Supplementary note: side-chain replacements in a 66-residue minibinder against a YfiR family protein

The site considered here poses a mixed chemical problem. The target, a YfiR family protein from Sphingomonadales, presents a strand (residues 148 to 154) beside a helix that carries both greasy side chains (I155, V158, L170, I172) and basic ones (R164, R168, R171, K174). A binder must pair with the strand's backbone, cover the greasy surface and answer the positive charge, all without burying charges that have no partner. All structures and all binding outcomes below come from computation, so each effect is a prediction and not a measurement.

Target sequence: MFVLGAVLGNSANALAATAQPGIGIPAQPGEQGAATATARIVRAILEYTRWPKPVNPVEVCIVGTAGNGAAIEAISLSDGREVAVRYLARDGFAASAGCDAYYLGALDAGAMRQWTARAHGGPVVTIAERDPQCRSEAMFCMVYSPGKVSFRLNIDAVSRSGVRIDPRVLRIAKDR

Starting design, the first baseline: DDEDDEDEEEALEKLLDAAQKMGKYFKKYLTKDELKELDEILKENFDSIEIDPDKKFIMVDLKLDQ

Here is the predicted structure of the unmutated complex.
Amino acid sequence: MFVLGAVLGNSANALAATAQPGIGIPAQPGEQGAATATARIVRAILEYTRWPKPVNPVEVCIVGTAGNGAAIEAISLSDGREVAVRYLARDGFAASAGCDAYYLGALDAGAMRQWTARAHGGPVVTIAERDPQCRSEAMFCMVYSPGKVSFRLNIDAVSRSGVRIDPRVLRIAKDR
Amino acid sequence: DDEDDEDEEEALEKLLDAAQKMGKYFKKYLTKDELKELDEILKENFDSIEIDPDKKFIMVDLKLDQ
């Protein structure tokens, strides 16, 4: 049964609709909330990451397809630093020079590990969108659940990096 | 309210116990001021933060506005 429906206003008509974001059908409210929450978490990560040299703009390299990353381009840092987003292919290592952050989208486990290994010892913060068990050795791993977005902070990965993470990033749990 | 208080006390105790097991890592990684900040954060957010001291993960929940 191929039934296409449109969601108008604040209502969702999921009984008769294909709800695939980005194909002309509006996202469900919870999906828009996930992208907004993701951007809030990424913003906090960028604000509370301390690079060894000042960075401005903060270069965020989105690697592969980022399903919940739509609002990252709109991030505004409270201290006036700019966020510049670059999009890299799954194997775009040659173009990764100058990245201050890797936001790892839809990648297989091997590709994720290649990107996190590239960050070892370097001044790059790593965020994995699709590694909820945090097995890629990314520093931050997103976890999406109904009505909630979570992240895991991997202390071992932080210790192998060239950045420091201010514990105030954890205050986002009760931030407005 | 008393039922929720018992669950909250257990959650806080679990969180602080896990944080204490990671104390050497935190002291090595964080300044004295950052350690004080972390202690306050954990006590203020124990219902939204968990620590796995074996895997050295900190998990933080962000509720979506309804």

The starting design meets the target with two helices and a strand. In helix 1, M22 touches target I155, and Y29 touches V158 and hydrogen-bonds to the backbone of I165. In helix 2, E34 forms a salt bridge with R164, E37 and E44 do so with R171, and I41 lies against P167, L170 and R171. In the binder's strand, K56, I58, V60 and L62 pair backbone to backbone with target I155, L153, F151 and V149. Each mutant below is compared with the baseline of the moment, which changes only when a mutant is predicted to bind better.

The first mutant carries L15→D, in helix 1. L15 has no steady contact with the target. After L15→D, the binder is predicted to hold on to the target far more loosely than the baseline does. D15 also makes no steady contact, and the one gain, a hydrogen bond from N45 to the backbone of target K174, does not offset the loss. The interface does not explain the result; possibly a negative charge is unwelcome where a greasy side chain helps hold the binder itself together. The baseline stays as it was.

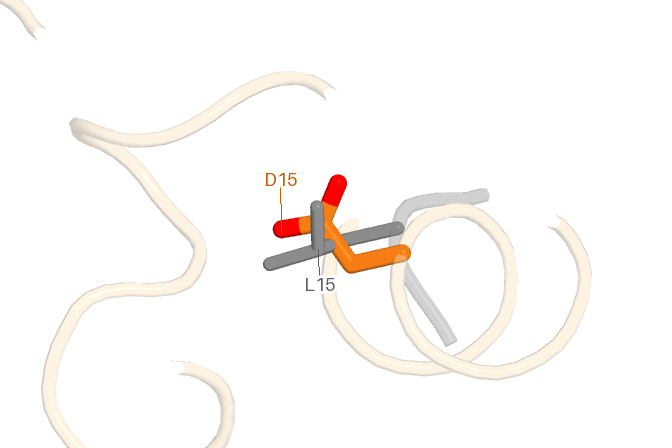
Close-up of L15→D, with the old side chain in gray and the new one in orange; no target residue, which would be blue, is close enough to be drawn. Only one of the repeated predictions is pictured each time, with dashes for its possible hydrogen bonds; the text counts only contacts that most of the models share.

The next mutant combines K56→N and M59→P, both in the binder's strand. K56 pairs with the backbone of target I155 and touches D156, while M59 rests on R152. With both replacements in place, predicted binding deteriorates greatly relative to the baseline. The model gives no trustworthy placement for N56 or P59, so there are no new contacts to read. Proline cannot offer a backbone N–H for hydrogen bonding, which may hurt in a strand, but the two changes are not separated and neither can be given the blame. The baseline is kept.

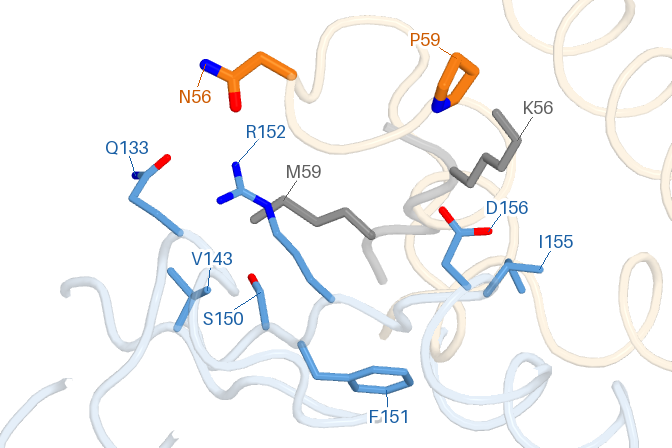
Close-up of K56→N and M59→P, laid onto the earlier design's pose, with target residues Q133, V143, S150, F151, R152, I155 and D156.

D2→E is a replacement near the start of helix 1, where D2 has no steady contact with the target. Under D2→E, predicted binding to the target is essentially unaffected. E2 has no steady contact either. The charge is the same and the side chain only slightly longer, so a neutral result is unsurprising. The replacement is not carried forward.

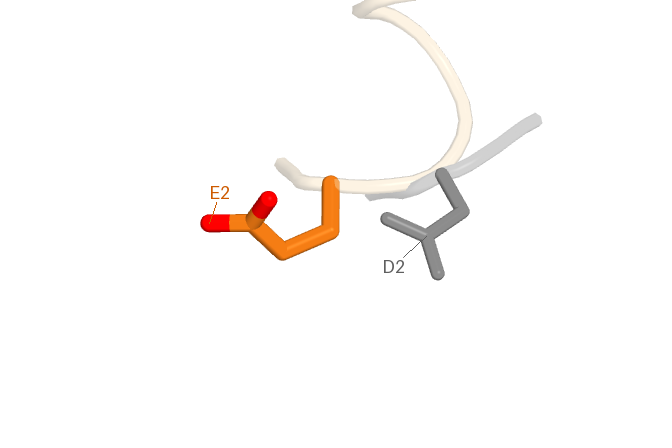
Close-up of D2→E; no target residue is close enough to be drawn.

F46→Y falls in the loop after helix 2. F46 does not steadily touch the target. The replacement probably makes no difference to binding, as far as the model can tell. Y46 also stays clear of the target; it keeps the aromatic ring and adds a hydroxyl, which is probably too mild a change to matter here. The baseline remains F46.

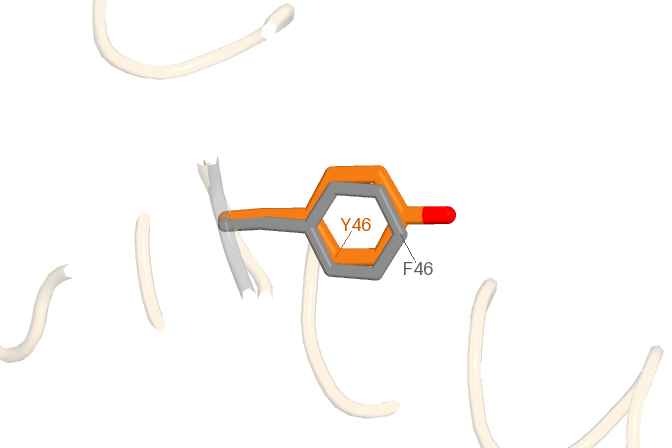
Close-up of F46→Y; no target residue is close enough to be drawn.

F26→H sits in helix 1, one turn before Y29. In the baseline, F26 has no steady target contact. Against the baseline, F26→H likely loses on binding, and by a wide margin in the prediction. H26 has no reliable modelled position. Histidine is aromatic but smaller and much more polar than phenylalanine, so this position may depend on greasy bulk, though the contacts alone do not show it. F26 is retained.

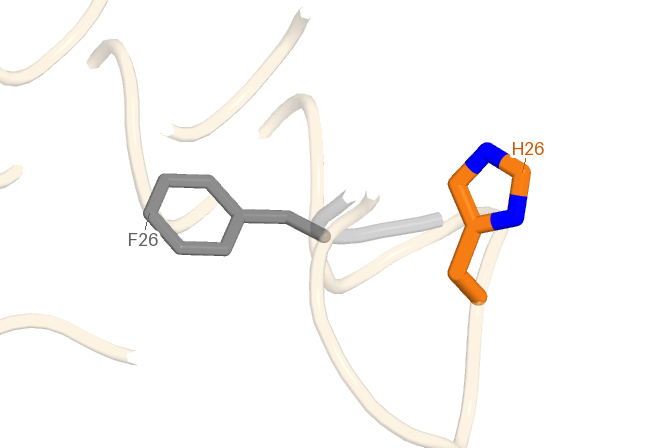
Close-up of F26→H, laid onto the earlier design's pose; no target residue is close enough to be drawn.

A further mutant pairs I41→H in helix 2 with L64→M in the loop after the strand. I41 covers target P167, L170 and R171; L64 lies against G147, K148 and V149 and pairs with the backbone of G147. Following the two replacements, predicted binding to the target is strongly reduced. Neither H41 nor M64 can be placed with confidence. Exchanging isoleucine for a more polar ring on a largely greasy patch is a plausible cause, but the pair leaves each side chain's share unknown. The baseline is unchanged.

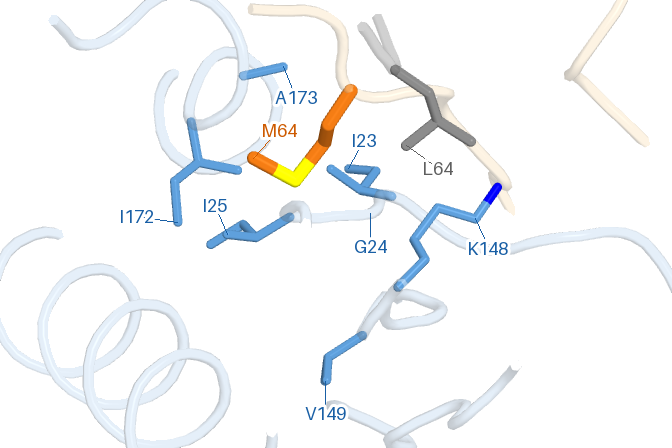
Close-up of L64→M, with target residues I23, G24, I25, K148, V149, I172 and A173.

D61→T is a replacement in the binder's strand. D61 forms a salt bridge with target K148 and hydrogen-bonds to S150. After D61→T, the binder is predicted to hold on to the target more tightly than the baseline does. T61 gives up the salt bridge but still touches K148 and keeps the hydrogen bond to S150. Elsewhere, I41 now reaches R168, M59 reaches S150, and D47 forms a salt bridge with K174, while N45 and V60 lose A173 and L62 loses R40. A small, neutral, polar side chain may suit this spot better than a full charge, although a lost salt bridge would not by itself suggest a gain. T61 enters the baseline.

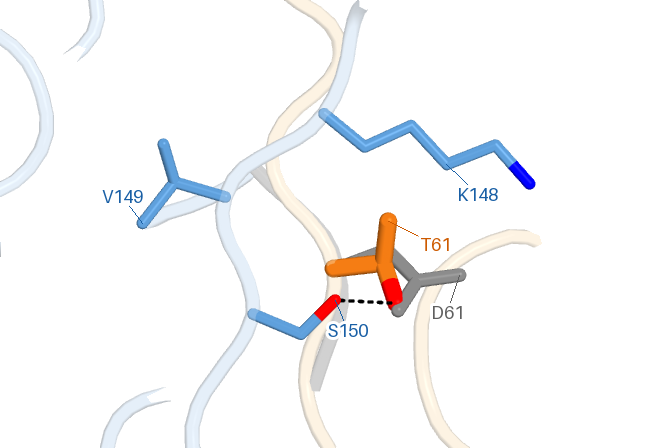
Close-up of D61→T, with target residues K148, V149 and S150.

E8→T and F26→H, both in helix 1, are then made together. E8 has no steady target contact, whereas F26 in this new baseline touches I155. Relative to the baseline, predicted binding deteriorates sharply. Neither T8 nor H26 has a dependable position. The result agrees with the earlier loss from F26→H alone, and swapping a greasy ring for a polar one beside I155 may again be the reason; what E8→T contributes cannot be told. Both replacements are dropped.

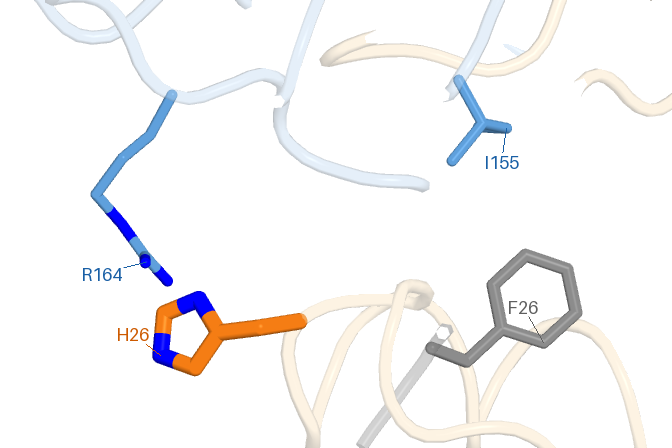
Close-up of F26→H, laid onto the earlier design's pose, with target residues I155 and R164.

Y29→K lies at the end of helix 1. Y29 touches target I155, and its backbone hydrogen-bonds to R164. Under Y29→K, predicted binding to the target is far worse. K29 makes no steady contact, and both the D47 salt bridge with K174 and the K56 contact with D156 disappear. A positive charge is probably a poor match for a spot between greasy I155 and basic R164. Y29 stays in the baseline.

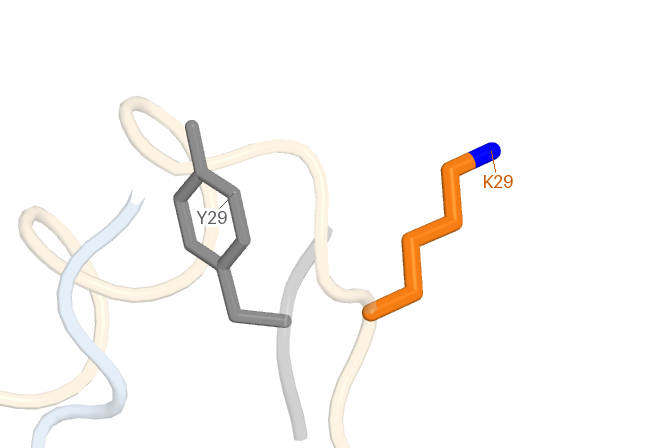
Close-up of Y29→K, with the old binder laid onto the new pose; no target residue is close enough to be drawn.

E3→I and A18→L are both helix 1 replacements, at positions with no steady target contact. Together they probably impair binding, and the predicted loss is large. I3 and L18 do not steadily touch the target either, and the only listed change is the loss of the D47 salt bridge with K174. That seems too little to explain the size of the drop, and the two replacements are not separated. The baseline stands.

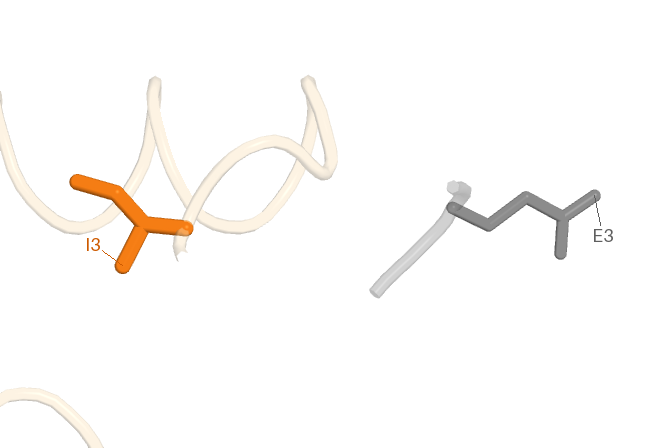
Close-up of E3→I, with the old binder laid onto the new pose; no target residue is close enough to be drawn.

Y29→L, at the end of helix 1, comes with K63→H, near the end of the strand. Y29 touches I155 and hydrogen-bonds to R164 through its backbone; K63 only grazes G147 and K148. Against the baseline, the pair likely wins on binding. L29 now lies against V158 and S159, and H63 settles on K148. Leucine's greasy side chain suits V158, and replacing lysine may ease repulsion from K148, but the pair does not show how the gain is shared. Both L29 and H63 join the baseline.

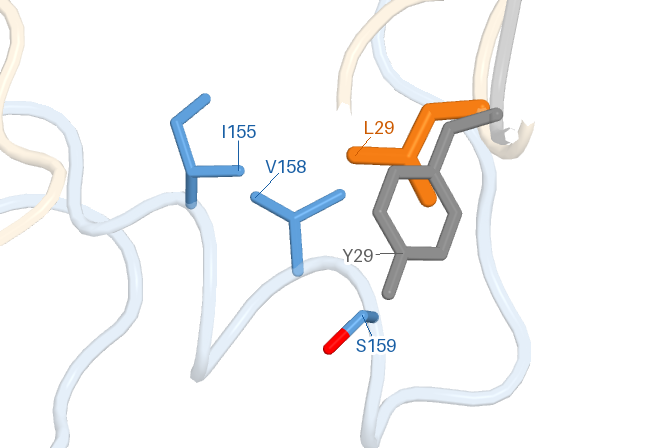
Close-up of Y29→L, with target residues I155, V158 and S159.

L29→S revisits the same helix 1 position. L29 covers V158 and S159. Following L29→S, predicted binding to the target is plainly reduced. S29 makes only slight contact with S159 and R164. Serine is smaller and more polar, so the loss of greasy contact with V158 is a likely cause. L29 is kept.

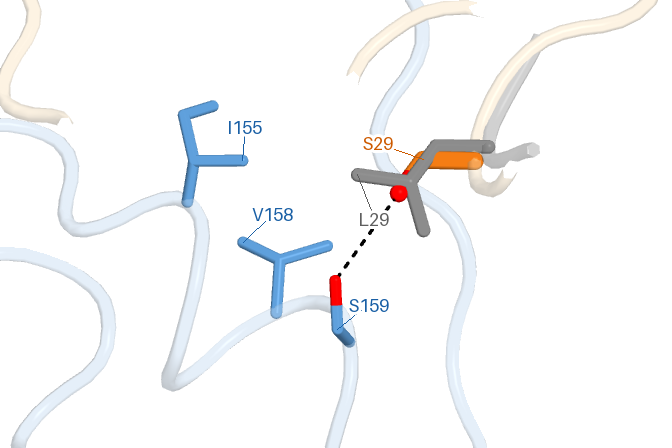
Close-up of L29→S, with target residues I155, V158 and S159.

T61→S returns to the strand position facing K148. T61 touches K148 and hydrogen-bonds to S150. After T61→S, the binder is predicted to hold on to the target about as tightly as the baseline does. S61 keeps both contacts, and L62 additionally touches R40. Serine is likewise small, neutral and polar, which probably accounts for the near tie. T61 remains.

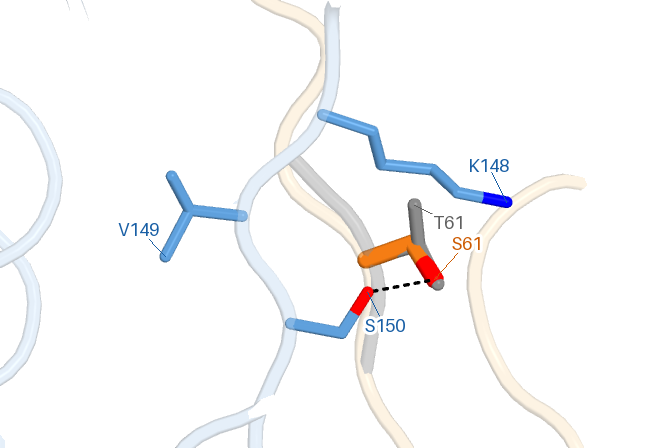
Close-up of T61→S, with target residues K148, V149 and S150.

V60→N is also in the strand. V60 pairs backbone to backbone with F151 and touches F151 and L170. Relative to the baseline, predicted binding persists almost unchanged. N60 keeps that pairing and those contacts, adds I172, and hydrogen-bonds through its side chain to the backbone of L170. Meanwhile L62 shifts, gaining A37 and R40 but losing I41, I172 and A173. The new polar contact may be offset by L62's lost greasy ones. V60 is retained.

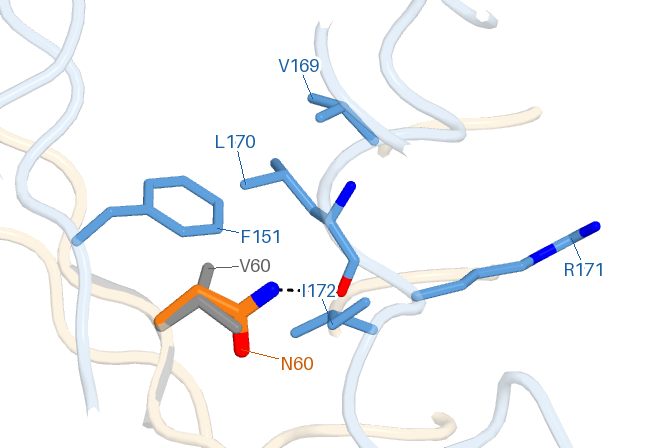
Close-up of V60→N, with target residues F151, V169, L170, R171 and I172.

T31→D is in the loop between the helices, where T31 only brushes target R164. Under T31→D, predicted binding to the target is about the same. D31 likewise only brushes R164. Opposite charges could attract, but the contact is perhaps too slight for the new charge to count. T31 stays.

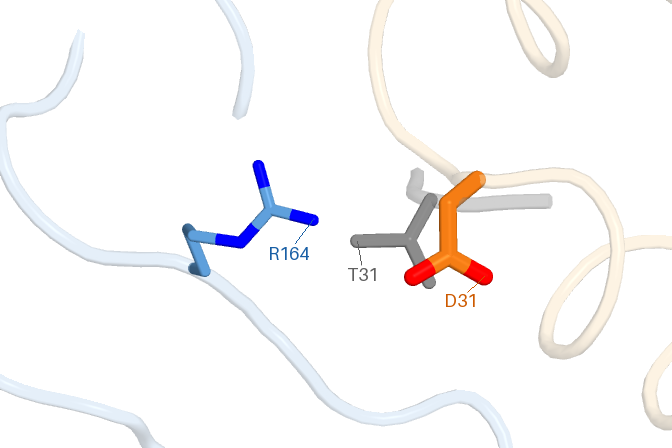
Close-up of T31→D, with target residue R164.

The overall best design is therefore the starting one with D61→T, Y29→L and K63→H, and it is predicted to bind far better than the start.

Final design: DDEDDEDEEEALEKLLDAAQKMGKYFKKLLTKDELKELDEILKENFDSIEIDPDKKFIMVTLHLDQ

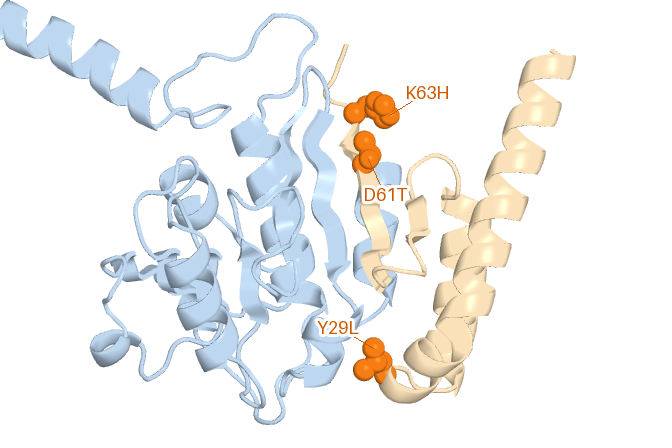
The whole final complex, with the target in pale blue, the binder in pale orange, and the side chains that differ from the start as orange spheres.

In sum, the predictions favor a binder whose strand pairs with target residues 149 to 155 and whose helices cover the neighboring greasy and basic surface. Position 29 wants a greasy side chain of moderate size: leucine is favored over serine, and lysine fares badly in place of tyrosine, though leucine's advantage over tyrosine was seen only alongside K63→H. Position 26 wants phenylalanine's greasy ring, not histidine. Position 61 wants a small, neutral, polar side chain; threonine and serine serve about equally, and threonine is favored over aspartate. Position 60 accepts valine or asparagine. In the final model, I41, I58 and L62 cover greasy target surface, while E34 and E37 answer R164 and R171; these acids were never varied, so their importance is inferred from contacts alone. A charge at position 15 is best avoided even though it lies away from the target. Caution also applies to the pairs K56→N with M59→P, I41→H with L64→M, and E3→I with A18→L, where the harmful member remains unknown. Positions 2, 31 and 46 tolerate the mild changes tried and offer little to gain from them.